User: The target is an anti-sigma factor antagonist from Streptosporangiaceae, and the binder is a nanobody.

Target sequence: MTTPLEISVSEHKTVTVITLAGELDIATGDMVRSVVKELVGEGRTRVVIDASPLRFCDASGLEALLDSRAYILSVGGSLRLAGVHGVLALVLDVTGLRDLFVINKTPAESVTALSVTRQLSVV

Starting nanobody: QLQLVESGGGLVQAGGSLRLSCTASGSALLMGWFRQGPGKEREFVALISVRRGMTYYADSVKGRFTISRDNAKNTLYLQMNSLKSEDTAVYYCAAIPAGGPPEVVWGKGTRVTVSS

Modelled complex:
Amino acid sequence: MTTPLEISVSEHKTVTVITLAGELDIATGDMVRSVVKELVGEGRTRVVIDASPLRFCDASGLEALLDSRAYILSVGGSLRLAGVHGVLALVLDVTGLRDLFVINKTPAESVTALSVTRQLSVV
Amino acid sequence: QLQLVESGGGLVQAGGSLRLSCTASGSALLMGWFRQGPGKEREFVALISVRRGMTYYADSVKGRFTISRDNAKNTLYLQMNSLKSEDTAVYYCAAIPAGGPPEVVWGKGTRVTVSS
């Protein structure tokens, strides 16, 4: 039985938030890859993936997040994960791959962090 | 069950090169290399998506190490160039199967020592 994933995209200043609701697995991973590819093609390369409403993630879901990270970084962009909990947190811990991602507790924290980066050169 | 056998470790002088190999007895979604230096926790080195071919590297090795795979031999490689003393570690092949609960299958490790 295929369980749906709902993806919503919102803009917060110069930062794009992708919210993942439902289940991220072999059947749904390409949806995330496609959204990221489209955003990068539009020049939207400061990205937060909000996993707060994510109910399930397996190794295939992790691969989709890794691919998304690699694609964004390849064009000089930045990716943060937010709302990492439950099974996604377990997958990251078991695989030892948590440190590949920059993780904030909430999407608001991630948005703030990505919005502030350009201000370092003022002082 | 998926099993991994590493080889290619040894003693090498700083600035030198070494190639590690890992032969797998089955298939995985992701394969990669981790390492554990003296007195340290195991850390990520490099990863490859088996079917998609995407590669990922720790910042400390990017540009110096290259992960690759020979599909015909079901063998994973790590080419390590410009070796430094901080690369001294036991290197572990790792595989993440596609199905079932999240898990990592580990090899037994191969020792790499980089001397000054």
């Amino acid at each position: 039985m295929t369980t749906p994933l709902e993806i919503s995209v919102s803009e917060h200043k110069t930062v794009t938030v992708i919210t993942l609701a439902g289940e991220l697995d072999i059947a749904t991973g390409d949806m995330v890859r496609s959204v990221v590819k489209e955003l990068v093609g539009e020049g939207r390369t400061r990205v937060v993936i909000d996993a707060s409403p994510l109910r399930f993630c397996d190794a295939s879901g992790l691969e989709a997040l890794l691919d998304s990270r690699a694609y964004i970084l390849s064009v000089g962009g930045s990716l943060r994960l937010a709302g990492v909990h439950g099974v996604l947190a377990l997958v990251l811990d078991v695989t030892g791959l948590r440190d590949l991602f920059v993780i904030n507790k909430t999407p608001a924290e991630s948005v703030t962090a990505l919005s502030v980066t350009r201000q370092l050169s003022v002082v | 069950q998926l099993q991994l056998v590493e080889s290619g470790g040894g003693l090498v002088q700083a600035g030198g090169s070494l190639r590690l190999s890992c032969t797998a007895s089955g298939s995985a979604l992701l394969m990669g290399w981790f390492r554990q230096g003296p007195g340290k926790e195991r850390e990520f080195v490099a990863l490859i998506s088996v079917r998609r071919g995407m590669t990922y590297y720790a910042d400390s090795v990017k540009g110096r190490f290259t992960i690759s795979r020979d599909n015909a031999k079901n063998t994973l490689y790590l080419q390590m160039n410009s070796l430094k003393s901080e690369d001294t570690a036991v290197y572990y092949c790792a595989a993440i199967p596609a199905g079932g609960p999240p898990e990592v299958v580990w090899g037994k490790g191969t020792r790499v020592t980089v001397s000054s």

What is the site like?

Advisor: It is mostly helical. The target presents a charged patch, with acidic D30, E63 and D67 near basic R33, and a largely nonpolar surface including A59, L66, V91, V94, T95, L97 and L100. Numbering is sequential along each chain, with no antibody scheme. All structures and outcomes here are computed predictions, not laboratory measurements.

User: Binder I96 rests against target T95. How does I96L affect affinity?

Advisor: Predicted affinity falls sharply, and no reliable binding pose emerges. Leucine is the same size but branches differently, so shape probably matters here. The starting design remains the current lead.

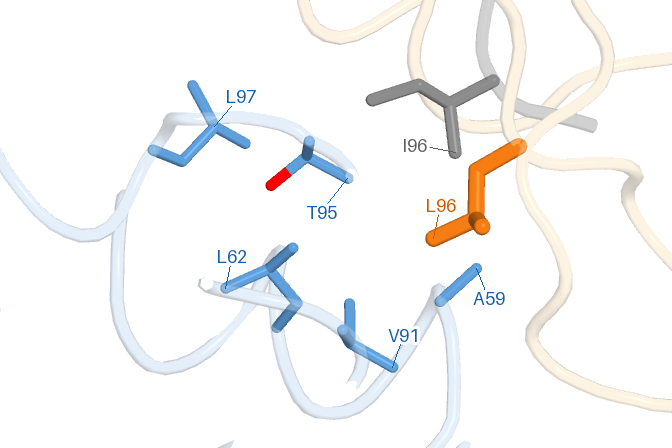
I96L near target A59, L62, V91, T95 and L97, with the old side chain gray, the new one orange and target residues blue. In every panel, a dashed line is a polar contact in that particular model; some don't hold up in repeat predictions, and the text doesn't count them.

User: Binder M54 grazes target D67 and A70, and binder E103 grazes target V94. Could M54N with E103K boost binding?

Advisor: Yes, a boost is predicted, and both edits enter the current lead. N54 hydrogen-bonds to target D67, while K103 still only brushes V94. The new bond may help, as may the added positive charge near an acidic target, but the two effects can't be separated.

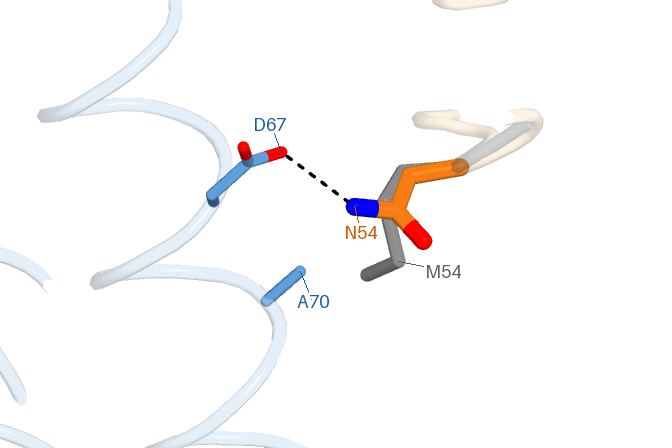
M54N beside target D67 and A70.

User: Binder L29 sits against target A59 and E63, and K103 skims target V94. Does L29Y with K103V make the binder stickier?

Advisor: No, it is predicted to be far less sticky, with no dependable pose. Tyrosine may be too bulky against this helix, though removing the lysine could also contribute.

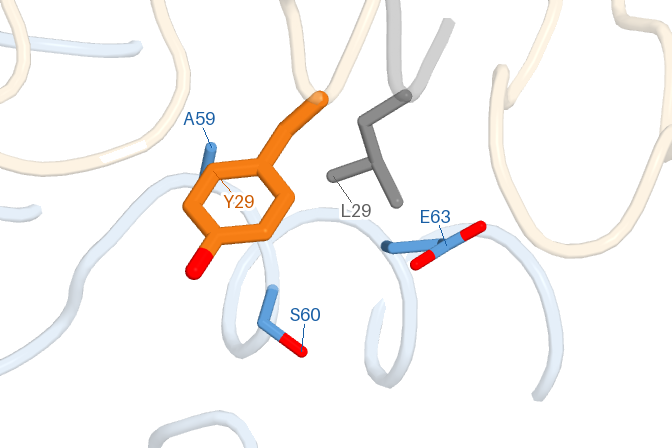
L29Y beside target A59, S60 and E63.

User: Binder N54 hydrogen-bonds to target D67, and K103 lies at the edge of target V94. Which binds more tightly, a candidate with N54I and K103Y or the current lead?

Advisor: The current lead does, as modelled. I54 rests on target D67 but its side chain cannot hydrogen-bond, and Y103 finds no consistent contact. The acidic D67 plausibly prefers a polar partner, although either edit could be responsible.

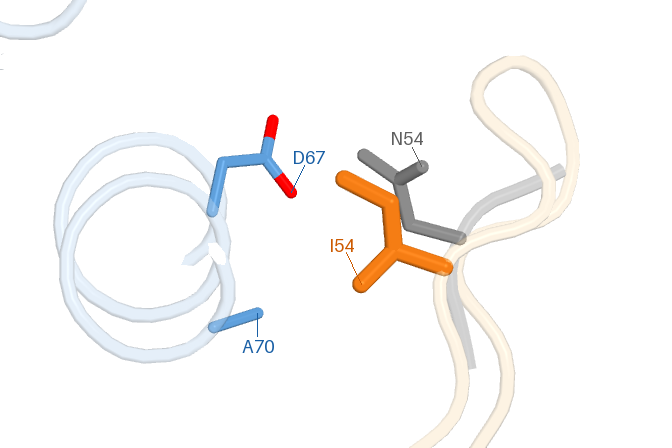
N54I beside target D67 and A70.

User: Binder S49 hydrogen-bonds to target E63. What's the binding outcome of S49R?

Advisor: A large predicted reduction, with the binder's placement uncertain. Arginine complements glutamate in charge, but probably needs more room than serine's position offers.

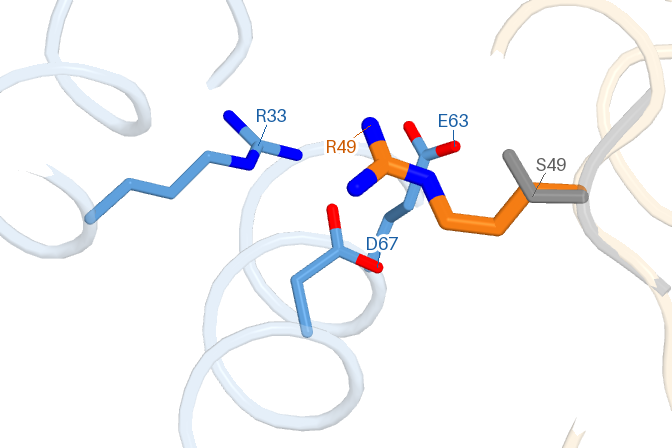
S49R laid onto the earlier design's pose, near target R33, E63 and D67.

User: Binder R52 forms salt bridges with target D30 and D67 while lying against the like-charged R33. Binder V104 touches target T95. Evaluate the effect of R52N with V104Q.

Advisor: Computed affinity drops steeply, and no trustworthy pose remains. Asparagine lacks the charge for salt bridges and glutamine makes a nonpolar contact polar, so both may hurt.

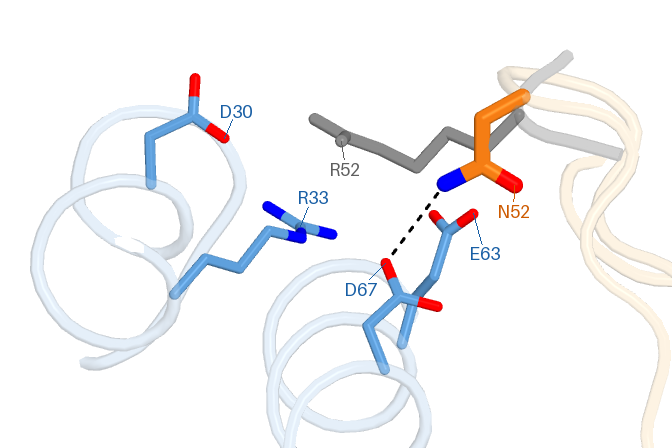
R52N among target D30, R33, E63 and D67.

User: Could R52Q alone, replacing that same bridging arginine, boost binding?

Advisor: No, it is expected to reduce binding greatly. Q52 scarcely reaches target D67, and the salt bridges are gone. This single edit suggests that arginine's charge and reach outweigh any repulsion from target R33.

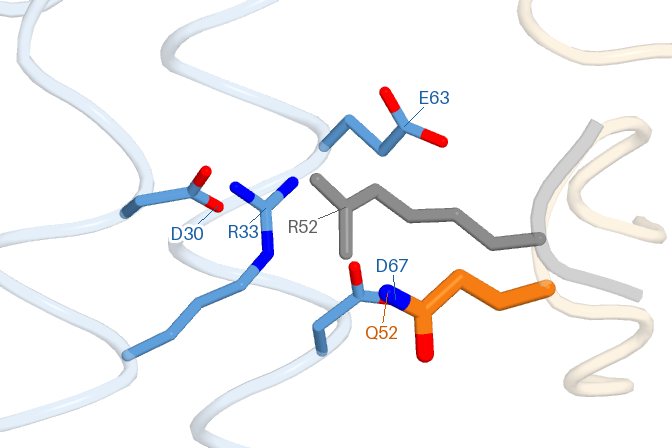
R52Q among target D30, R33, E63 and D67.

User: Binder S49 bonds to target E63, and R52 bridges target D30 and D67. Does S49I with R52Y make the binder stickier?

Advisor: No, much less sticky in the prediction, which settles on no clear arrangement. Losing both a small hydroxyl and a positive charge likely leaves the acidic patch poorly matched.

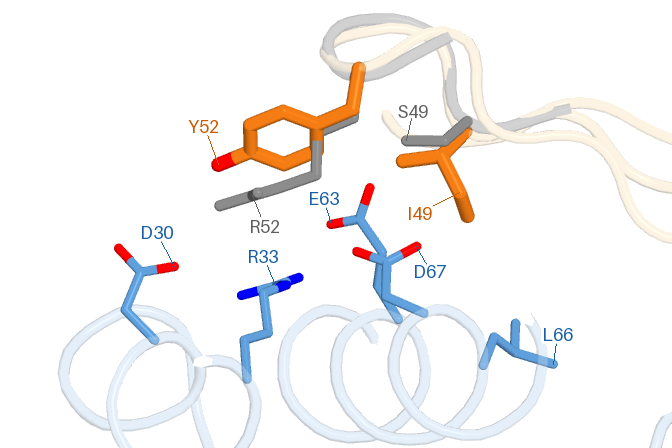
S49I and R52Y laid onto the earlier design's pose, near target D30, R33, E63, L66 and D67.

User: Binder L29 contacts target A59 and E63, and R52 pairs with target D30 and D67. Which binds more tightly, the L29S and R52S candidate or the current lead?

Advisor: The current lead, by a wide predicted margin. S29 touches target A59 and hydrogen-bonds to its backbone and to E63, while S52 bonds to target D67. Binder L30 and F34 gain contact with target L62 and T95 respectively, and binder R51 forms a salt bridge with target D30. These additions apparently cannot replace what leucine and arginine supply.

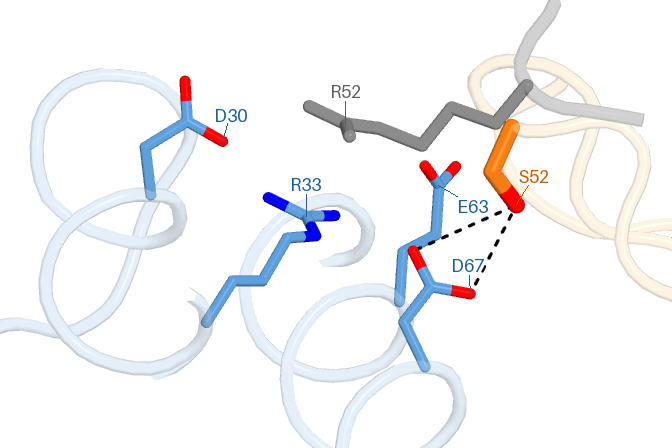
R52S among target D30, R33, E63 and D67.

User: Binder P102 leans on target V91. What's the outcome of P102I?

Advisor: A predicted improvement, so the edit joins the current lead. I102 contacts target A59, V91, V94 and T95, and binder L30 now meets target L66. The branched hydrocarbon probably fills this nonpolar patch better than proline does.

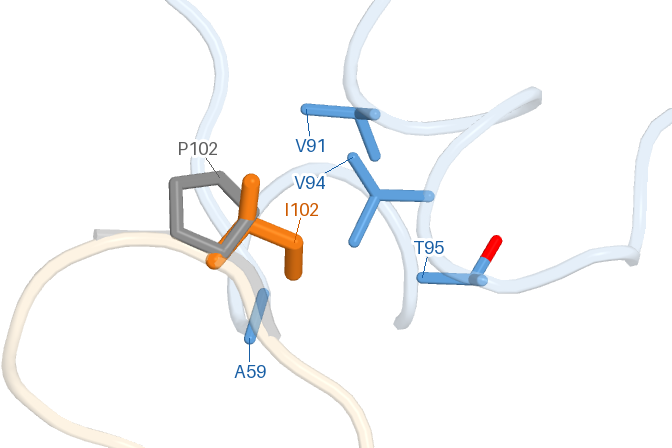
P102I among target A59, V91, V94 and T95.

User: Binder L29 now lies against target A59, S60 and E63, and N54 bonds to target D67. Evaluate L29Q with N54T.

Advisor: Predicted affinity decreases. Q29 still touches target A59 and E63 and adds hydrogen bonds to S60 and E63, while T54 keeps the D67 bond. Binder L30 shifts from target L66 to E63, binder V104 takes over target V94 from I102, and binder L47 loses target L97. The disturbed nonpolar packing may cost more than the new bonds return.

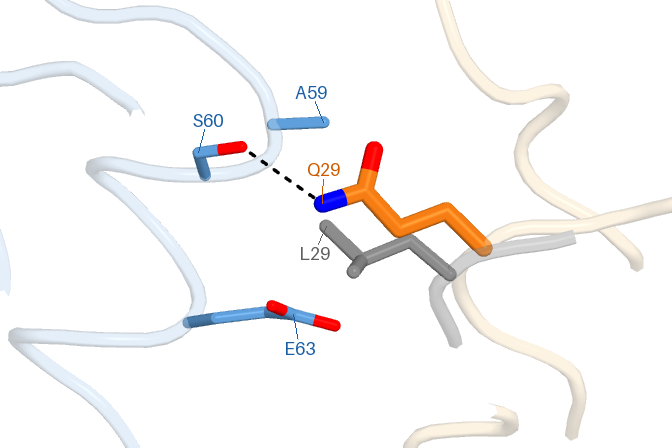
L29Q beside target A59, S60 and E63.

User: Binder Y56 covers target L66 and A70 and hydrogen-bonds to D67, while R52 bridges target D30 and D67. Could R52N with Y56I boost binding?

Advisor: No, modelled binding is far weaker, without a credible pose. Losing the arginine could be enough, judging by R52Q, so this says little about Y56I.

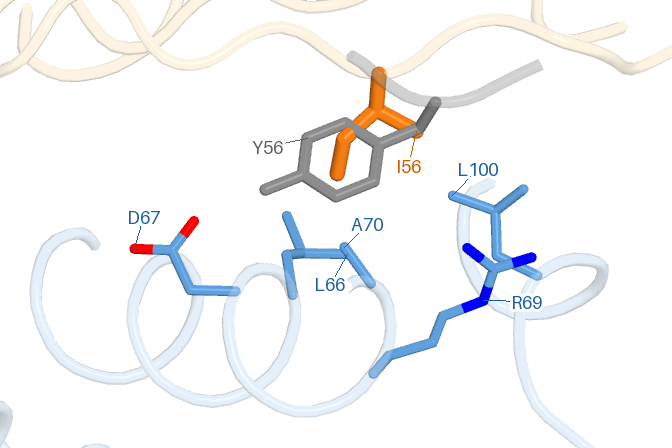
Y56I near target L66, D67, R69, A70 and L100.

User: Binder L47 presses on target L97. Does L47I make the binder stickier?

Advisor: No, it is predicted to be much less sticky. The complex is too uncertain for contacts to explain why, but branching closer to the backbone may spoil the fit.

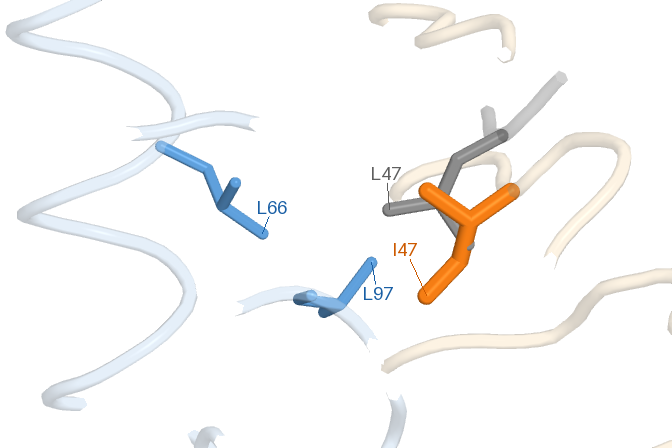
L47I beside target L66 and L97.

User: Binder I96 contacts target T95, and K103 brushes target V94. Compare I96H plus K103M with the current lead: which binds more tightly?

Advisor: The prediction strongly favors the current lead. H96 keeps target T95, and M103 reaches target D58, V91 and V94. However, binder I102 loses target A59 and V91, and binder L30 loses target L66. Either edit may be unsettling the neighboring packing.

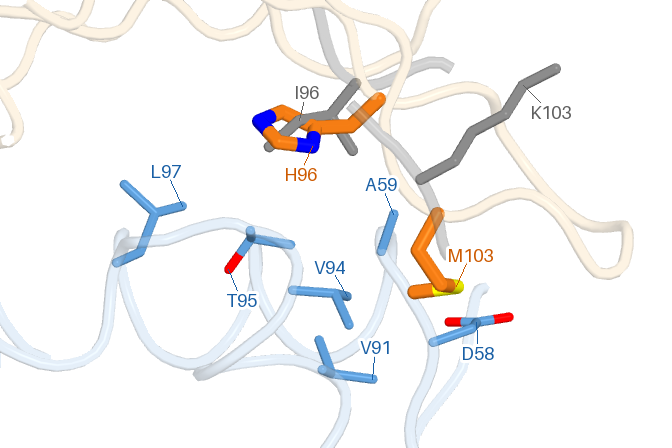
I96H and K103M near target D58, A59, V91, V94, T95 and L97.

User: Binder I102 nestles among target A59, V91, V94 and T95. What's the outcome of I102F?

Advisor: A large reduction in computed binding, with no well-defined pose. A rigid aromatic ring is probably too big or too flat for the space that isoleucine fills.

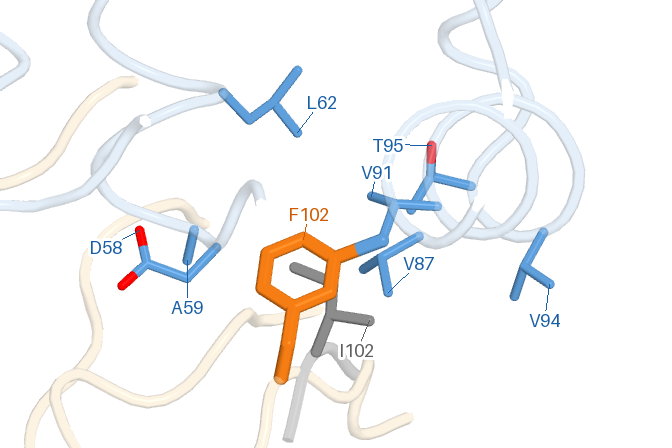
I102F among target D58, A59, L62, V87, V91, V94 and T95.

User: Binder Y56 lies on target L66 and A70 and bonds to D67, while binder P97 just reaches target A59. Evaluate Y56F with P97L.

Advisor: Predicted affinity increases, and both edits pass into the current lead. F56 gives up the hydrogen bond but contacts target L100 as well as L66 and A70. L97 still only grazes target A59, and binder N54 gains contact with target A70. A less polar ring may suit these leucines, or removing proline may relax the loop; neither edit is tested alone.

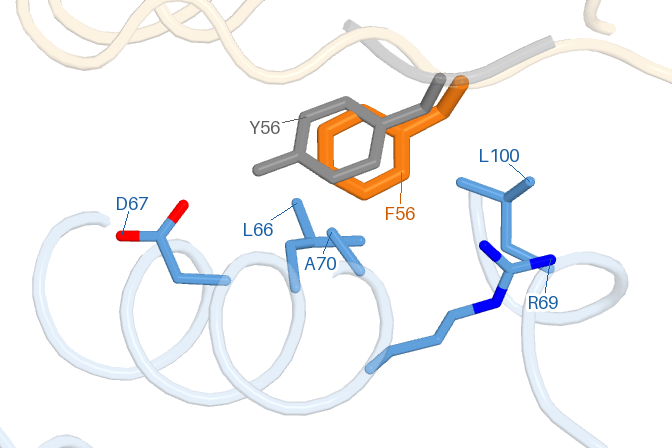
Y56F near target L66, D67, R69, A70 and L100.

User: Binder L29 touches target A59 and E63, and I96 touches target T95. Could L29F with I96R boost binding?

Advisor: No, a severe loss is predicted, and the binder can't be placed reliably. The ring may crowd the helix, and arginine may bring an unpaired charge into nonpolar surroundings.

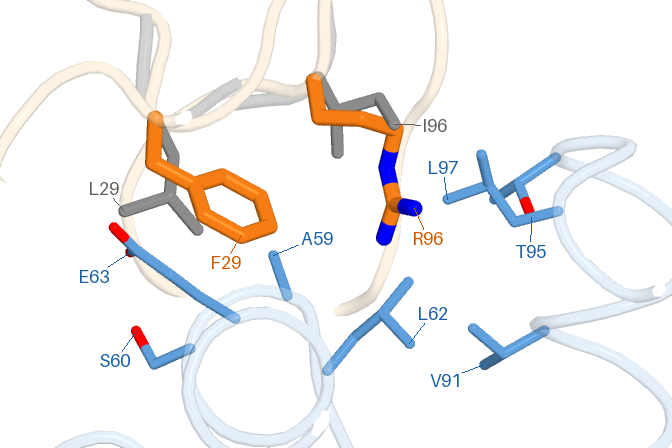
L29F and I96R near target A59, S60, L62, E63, V91, T95 and L97.

User: Binder L29 has those same contacts, and S49 bonds to target E63. Does L29I with S49N make the binder stickier?

Advisor: No, far less sticky as modelled. I29 keeps target A59 but loses E63, while N49 both bonds to and presses against E63. Crowding is possible, but these modest contact changes don't explain so large a drop.

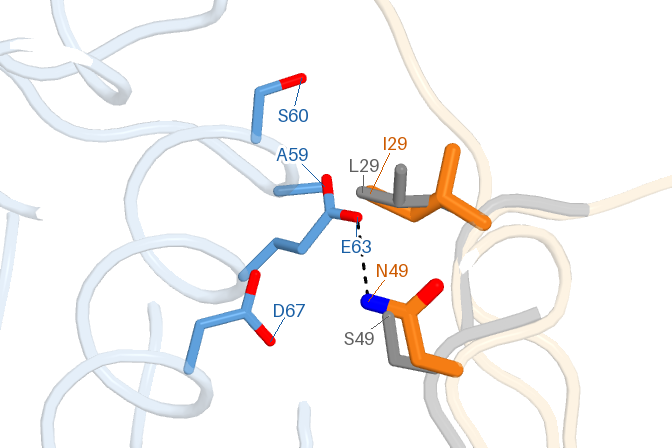
L29I and S49N near target A59, S60, E63 and D67.

User: Binder S49 bonds to target E63, and N54 bonds to target D67 and touches A70. Which binds more tightly, the S49K and N54H candidate or the current lead?

Advisor: The current lead is predicted to, by far. K49 forms salt bridges with target E63 and D67, but H54 has no stable contact, and binder R52 loses its bridge to target D30 and its contact with R33. Lysine may displace the arginine, though losing N54 could also matter.

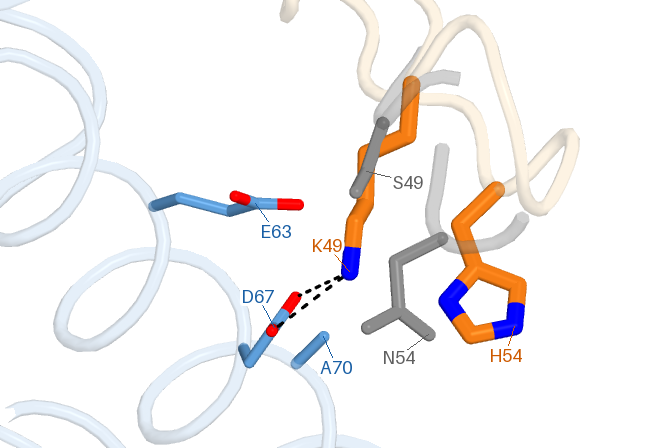
S49K and N54H near target E63, D67 and A70.

User: Which design comes out best overall?

Advisor: The one carrying M54N, Y56F, P97L, P102I and E103K. Its predicted binding is far better than the starting design's, and its interface is modelled with confidence.

Final nanobody: QLQLVESGGGLVQAGGSLRLSCTASGSALLMGWFRQGPGKEREFVALISVRRGNTFYADSVKGRFTISRDNAKNTLYLQMNSLKSEDTAVYYCAAILAGGPIKVVWGKGTRVTVSS

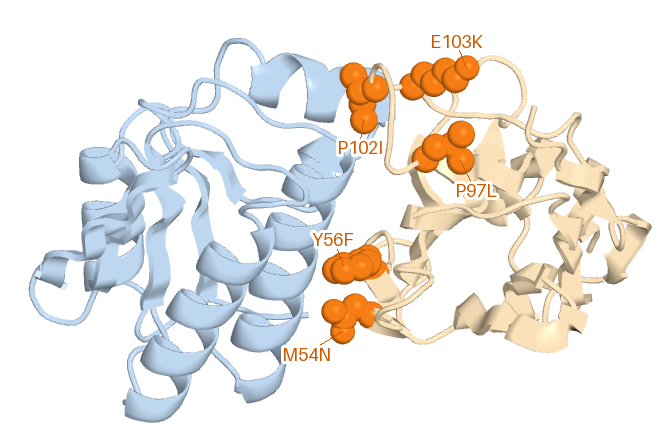
The whole final complex, with the target pale blue, the binder pale orange and side chains that differ from the start as orange spheres.

User: What does this target want from a binder?

Advisor: At the acidic patch, the predictions favor a long, positive arginine at binder position 52 to bridge target D30 and D67, and a small serine at 49 to bond with target E63. Asparagine at 54 adds a bond to D67, though its support comes from paired edits.

On the nonpolar surface, they favor closely fitting hydrophobic side chains. Binder I102 sits among target A59, V91, V94 and T95, binder I96 and V104 meet target T95, and binder F44 and L47 cover target L97. Paired edits also point to leucine at binder position 29 against target A59, and phenylalanine at 56 against target L66 and L100.

The predictions argue against removing R52, enlarging S49, putting aromatic rings at 102 or possibly 29, and swapping leucine and isoleucine at 47 or 96. Extra hydrogen bonds and salt bridges appear to be a poor trade when they disturb these contacts.